User: How does a small helical binder grip a site made largely of loops, where greasy side chains sit beside backbone groups that need hydrogen-bond partners? The target is a bacterial glutaredoxin-like domain, and the minibinder has 88 residues.

Target: MTWWRRSPRRLVIWSRAGCHLCDDMERTVRGLMGTRGVPPLELEVRDLDEAGREDPELLARWTTKVPVLTVDGVEAAHWAVDETDVRRLVRRRPPR

Starting binder: GISKKEAERIVDGILIAAEKLVAAGLSMKEETKTLRKMIQRVERLVEAVGSEKVRLFQKFLHKLLISDQSKGKAIIKEYKKEMAEDEQ

Predicted complex (target, then binder):
């Protein structure tokens, strides 16, 4: 079945208020969007504390790992990424 | 293994080192790298002992890691105040 286009890779940065590292990670990802060799990306920034009200186990697991980057729903990095990291993470294909 | 008292003593030493990093500024890449190493060390202590003090220290260091450099002194002051109140 080939009637649909490939969807953008879906990136989520799990963030919290007052997080300077979260701002840095977001800036790095946005700076790469649309550059050569980077596939189409969608980036969402989500507040971990807000999500944690409905999912306390997620909050407990990630509260000391913020910022957390997920790619297509899979945890890919935390605290910081550089351009090389992001390029590698978004060009990797999911396991078969 | 390591006792609760030993782990808490190590944390007290790490606090002194964290204060020095804040005084030098947390915006430098090397200072952030040092703080990440401190957090990793404390994570191993959390895994080794059942100490609420060590767990609270882990959260304190993470708050330092993610916050703007201008907030570092205030974060340390609040942590010290909270610890003094808990020990009475």
């Amino acid at each position: 079945m080939t009637w649909w286009r490939r969807s953008p890779r879906r990136l989520v940065i799990w963030s919290r208020a007052g997080c300077h590292l979260c701002d840095d990670m977001e800036r790095t990802v946005r700076g790469l969007m649309g550059t050569r060799g980077v596939p189409p990306l969608e980036l969402e920034v989500r507040d971990l504390d807000e999500a944690g009200r409905e999912d306390p186990e997620l909050l407990a697991r990630w509260t000391t790992k913020v910022p957390v980057l997920t790619v297509d729903g899979v945890e890919a990095a935390h605290w910081a990424v550089d351009e090389t990291d992001v390029r590698r993470l978004v060009r990797r294909r999911p396991p078969r | 293994g390591i006792s609760k008292k030993e782990a808490e003593r190590i944390v007290d030493g790490i606090l002194i080192a964290a204060e020095k990093l804040v005084a030098a500024g947390l915006s430098m890449k090397e200072e952030t790298k040092t703080l990440r190493k401190m957090i990793q060390r404390v994570e191993r202590l959390v895994e080794a002992v059942g100490s609420e003090k060590v767990r609270l220290f882990q959260k304190f260091l993470h708050k330092l890691l993610i916050s703007d450099q201008s907030k570092g002194k205030a974060i340390i002051k609040e942590y010290k105040k909270e610890m003094a109140e808990d020990e009475q």

Advisor: It has to cover nonpolar surface while replacing the hydrogen bonds that buried polar groups lose to water. All structures here are computed, so every effect on binding is a prediction, not a measurement. Each candidate carries binder mutations and is compared with the parent, the best design so far.

User: What does I66V+S67F do?

Advisor: Binder I66, in helix 3, rests against target R16 and C19 and forms backbone hydrogen bonds with H20 and L21. The adjacent loop residue S67 grazes target G18 and H20. The pair gives a predicted loss. No reliable bound arrangement emerges, and neither mutation can be blamed alone.

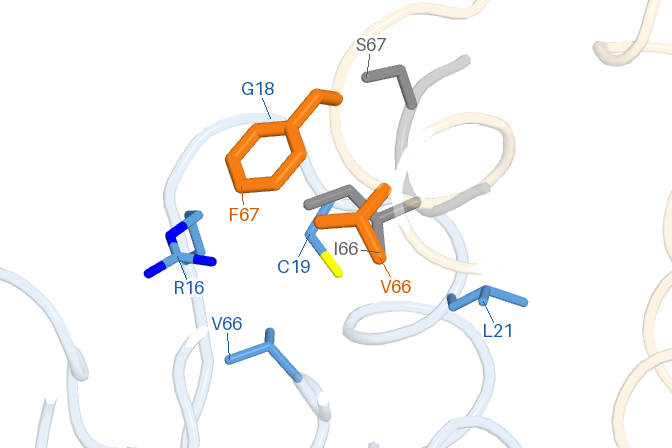
I66V+S67F near target R16, G18, C19, L21 and V66, with old side chains gray, new ones orange and target residues blue. Throughout, dashed lines are the polar contacts of just the one model drawn; a bond that most other predictions lack is treated as absent in the text.

User: What about R36M?

Advisor: Binder R36, in helix 2, lies against target W79. The predicted gain is large, and this candidate becomes the parent. Methionine touches the same tryptophan, and probably covers its ring without the cost of partly burying a charge.

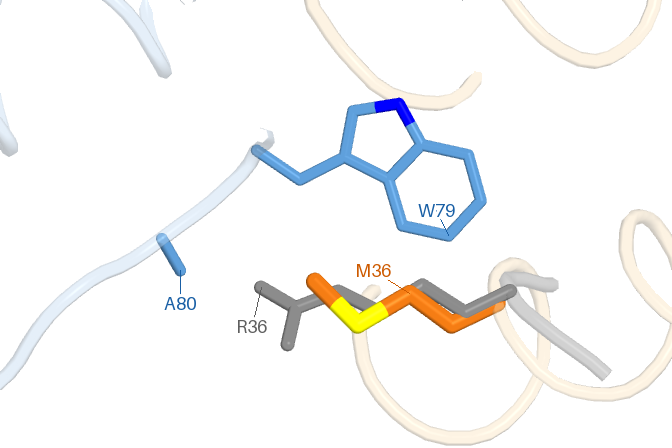
R36M beside target W79 and A80.

User: And D86F?

Advisor: Binder D86, in helix 4, has no lasting contact with the target. Predicted binding is essentially unchanged, so the parent stays. Phenylalanine finds no partner either, apparently being too far away.

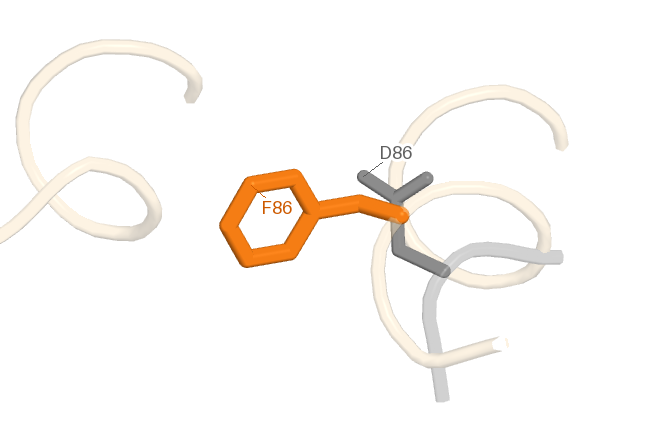
D86F, with no target residue close enough to draw.

User: How does Q40E+K59I fare?

Advisor: Binder Q40, in helix 2, makes no consistent contact, while K59 in helix 3 brushes target T64. Together the mutations bring a predicted gain, and both are carried forward. E40 now meets target W79, while I59 still only brushes T64. Extra cover for the ring may help, but neither mutation is tested alone.

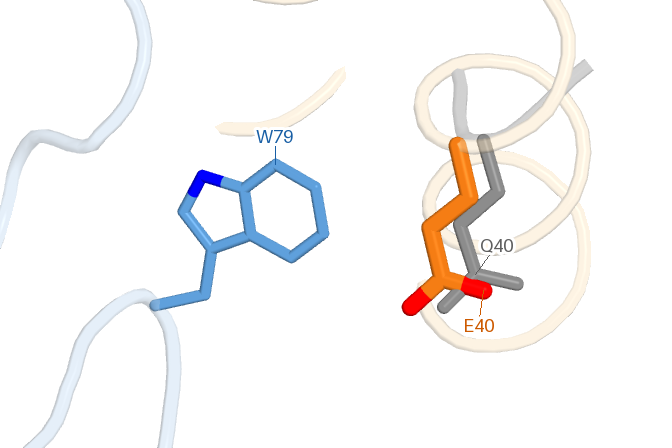
Q40E beside target W79.

User: What happens with H62T?

Advisor: Binder H62, in helix 3, hydrogen-bonds to the backbone of target T63, T64 and V66 and nestles against the latter two. A large predicted loss follows. Threonine keeps only the T64 contact, and is probably too short to reach the backbone groups that histidine satisfies.

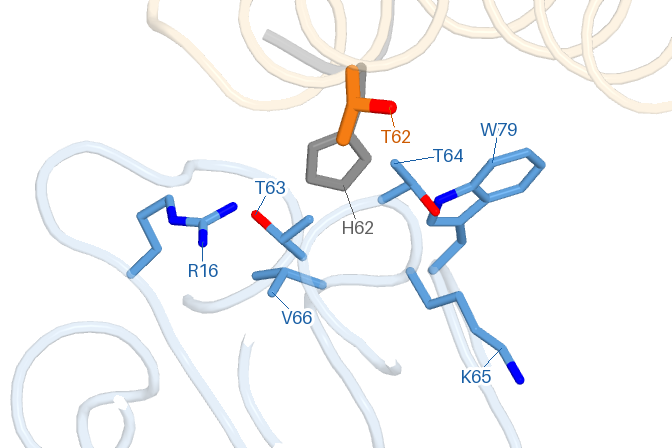
H62T among target R16, T63, T64, K65, V66 and W79.

User: And M36E?

Advisor: The parent's M36 leans on target W79. This mutation causes a large predicted loss, and the complex cannot be modelled with confidence. A carboxylate is likely costly to strip of water beside that ring.

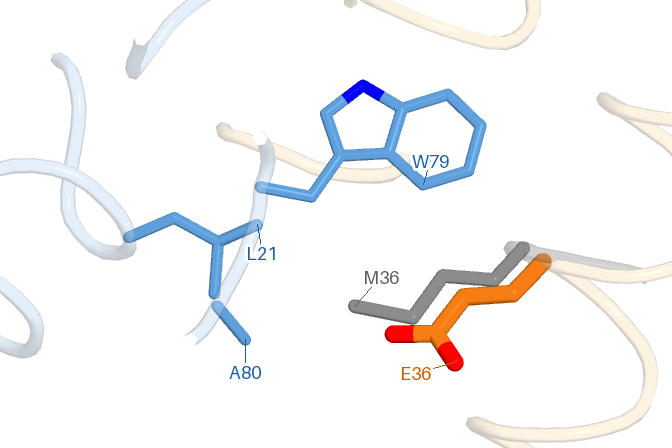
M36E laid onto the parent's pose, near target L21, W79 and A80.

User: What does Q58R change?

Advisor: Binder Q58, in helix 3, sits against target T64. The result is a predicted loss. Arginine only skims T64, and binder E40 loses its contact with target W79. The longer, positive side chain may fit poorly and shift the binder.

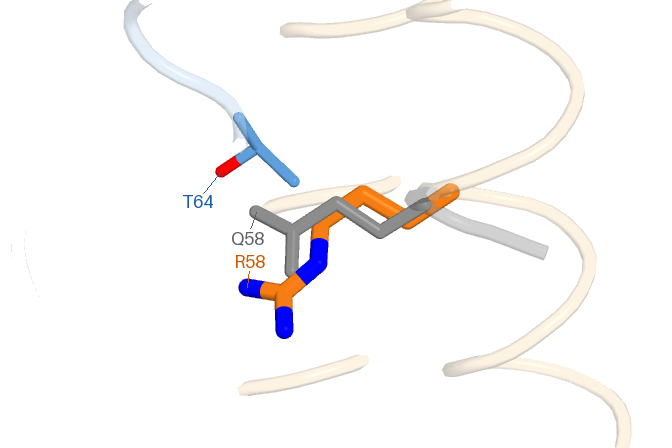
Q58R beside target T64.

User: What about I66V alone?

Advisor: In this parent, I66 touches target R16 and C19 and shares a backbone hydrogen bond with H20. The predicted loss is large. Valine retains C19 and the hydrogen bond but misses R16, suggesting that isoleucine's extra carbon supplies useful reach.

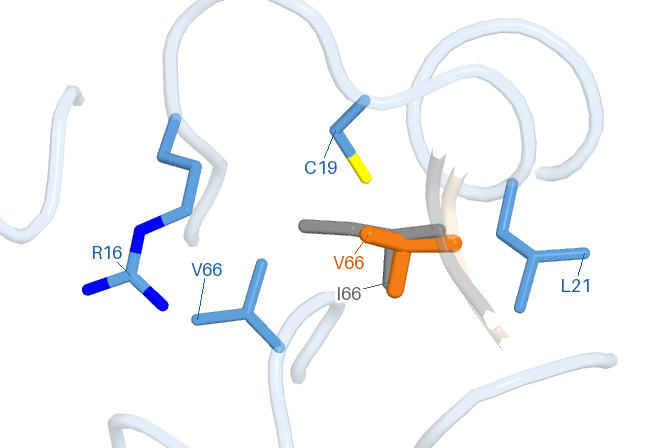
I66V near target R16, C19, L21 and V66.

User: And I39W+I66L?

Advisor: Binder I39, in helix 2, contacts target W79, while I66 meets target R16, C19 and H20. This candidate shows a large predicted loss. It has no dependable placement on the target, so contacts cannot explain the result. Tryptophan's bulk, leucine's different branching or both could be responsible.

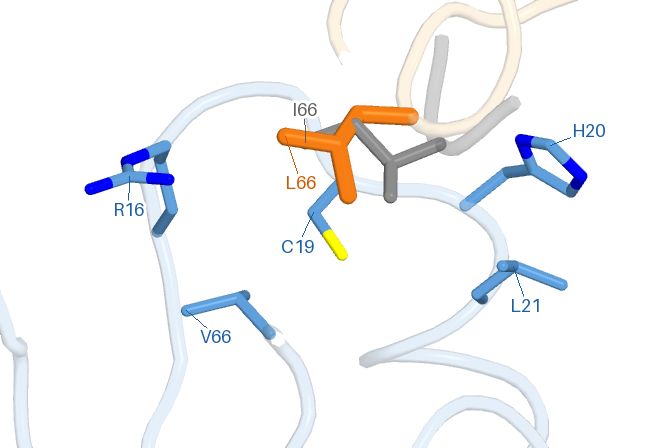
I66L near target R16, C19, H20, L21 and V66.

User: How does L65A do?

Advisor: Binder L65, in helix 3, bridges target L21 and W79. Shortening it produces a predicted loss. Alanine gives up both contacts and makes a backbone hydrogen bond to target H20. Binder T32 also gains contact and a hydrogen bond with that histidine, and binder M36 reaches target L21. These additions apparently cannot replace leucine's nonpolar bridge.

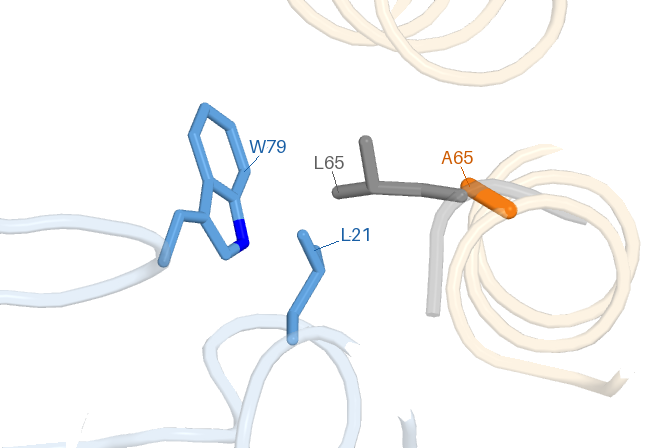
L65A with target L21 and W79.

User: What about I39M?

Advisor: The parent's I39 rests on target W79. Here there is a predicted gain, making this candidate the new parent. M39 keeps that contact, while binder M36 adds target A80 and binder E43 reaches target W79. A flexible, unbranched side chain may let helix 2 settle more snugly.

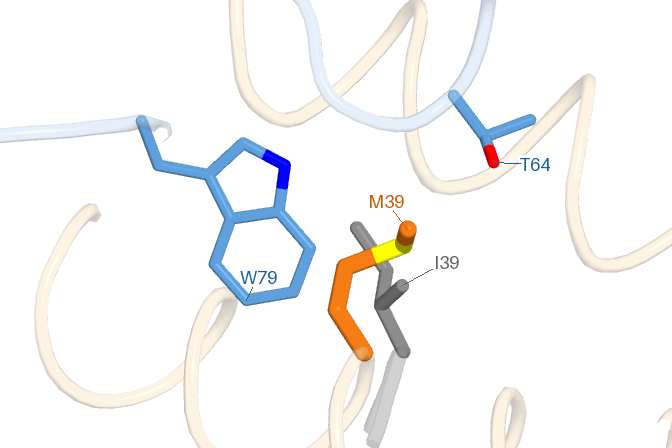
I39M near target T64 and W79.

User: And M36W?

Advisor: Binder M36 now touches target W79 and A80. Tryptophan brings a predicted loss. It touches the same residues, so the contacts leave the cause open, though its rigid bulk may fit less well.

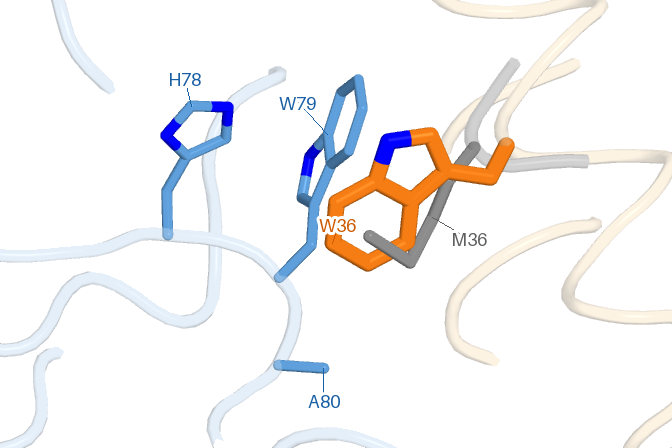
M36W beside target H78, W79 and A80.

User: What does Q58E do?

Advisor: Binder Q58 still lies against target T64. The prediction is about level, and the parent stays. Glutamate preserves that contact, although binder H62 loses its hydrogen bond to target T63. Unlike arginine, glutamate closely matches glutamine's shape, which may explain the tolerance.

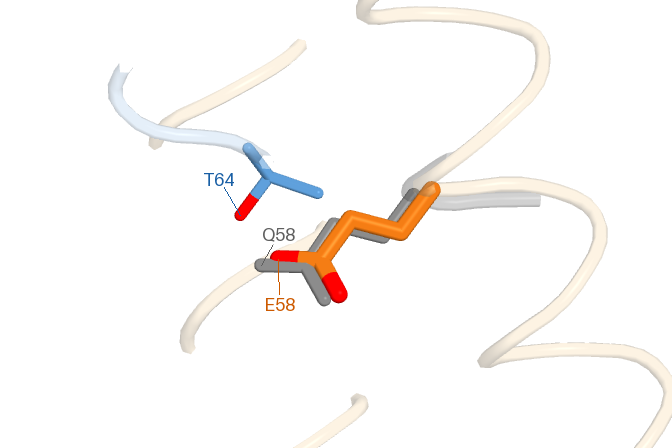
Q58E beside target T64.

User: How about E40Y?

Advisor: Binder E40 flanks target W79. There is no clear predicted gain or loss, so E40 is retained. Tyrosine also meets W79, but binder E43 loses its contact there, perhaps offsetting any benefit from the added ring.

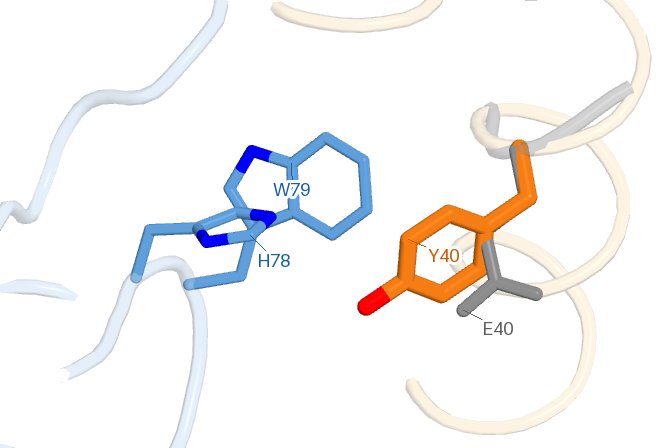
E40Y near target H78 and W79.

User: And L26P+M36I?

Advisor: Binder L26 is a loop residue without a regular target partner, and M36 covers target W79 and A80. Predicted binding hardly moves, and neither mutation is kept. P26 remains off the interface, and I36 touches W79 but not A80. Binder T32 and E40 lose their contacts with target L21 and W79, respectively. Isoleucine may preserve enough nonpolar cover despite these changes.

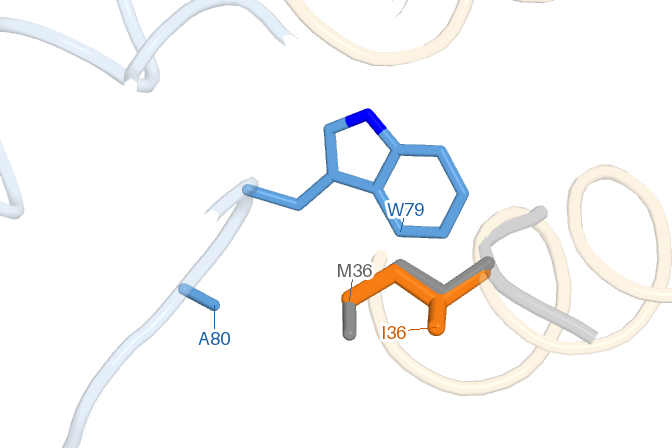
M36I beside target W79 and A80.

User: What happens with R55N?

Advisor: Binder R55, in helix 3, lightly brushes target A60, T63 and T64. The candidate is predicted to roughly match the parent, which stays. Asparagine makes no lasting contact, suggesting that those glancing touches contribute little.

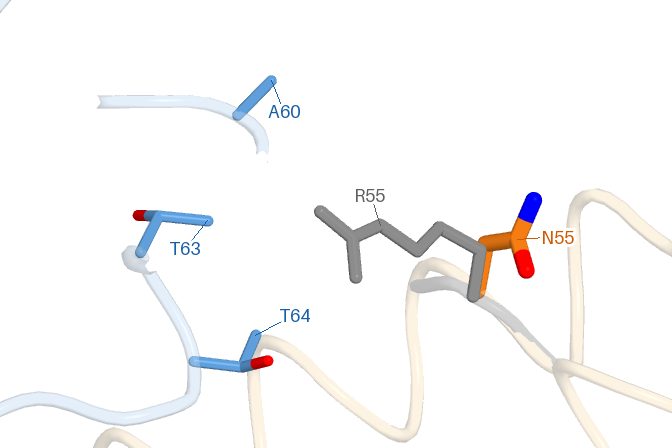
R55N near target A60, T63 and T64.

User: And M36I+R55E?

Advisor: Binder M36 contacts target W79 and A80, while R55 skims target A60, T63 and T64. The predicted effect is neutral, and the parent is retained. I36 keeps only W79, E55 has no steady partner, and binder E40 and E43 both lose W79. Those peripheral contacts seem dispensable in this combination.

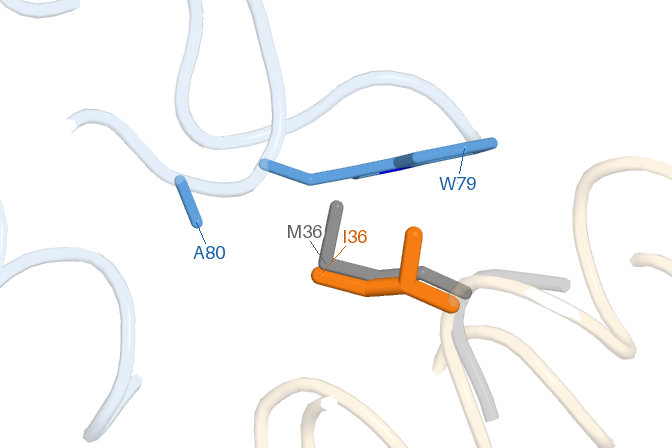
M36I with target W79 and A80.

User: Which design comes out best overall?

Advisor: The candidate carrying R36M+I39M+Q40E+K59I, with a large predicted gain over the start and a confidently modelled interface.

Its sequence: GISKKEAERIVDGILIAAEKLVAAGLSMKEETKTLMKMMERVERLVEAVGSEKVRLFQIFLHKLLISDQSKGKAIIKEYKKEMAEDEQ

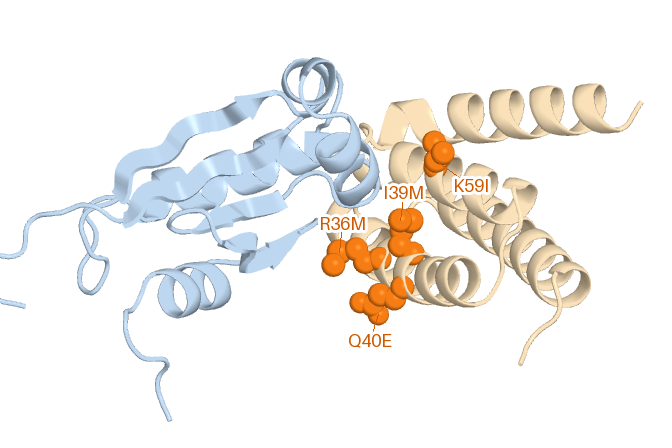
The whole final complex, with the target pale blue, the binder pale orange and side chains that differ from the start as orange spheres.

User: What does this target want from a binder?

Advisor: The predictions favor moderately sized nonpolar side chains around target W79. That means methionine at binder positions 36 and 39, and leucine at 65 to span target L21 and W79. Isoleucine appears tolerable at 36, though it is seen only alongside other mutations. At the edge of this patch, binder position 40 accepts glutamate or tyrosine.

Along helix 3, they favor histidine at 62 to hydrogen-bond with the target backbone, isoleucine at 66 to reach target R16 and C19, and glutamine or glutamate at 58 against target T64. The mutations tried at binder positions 26, 55 and 86 appear to matter little.

For predicted binding, the things to avoid in the binder are a charge or tryptophan at 36, arginine at 58, shorter side chains at 62, 65 or 66, and the combination I39W+I66L.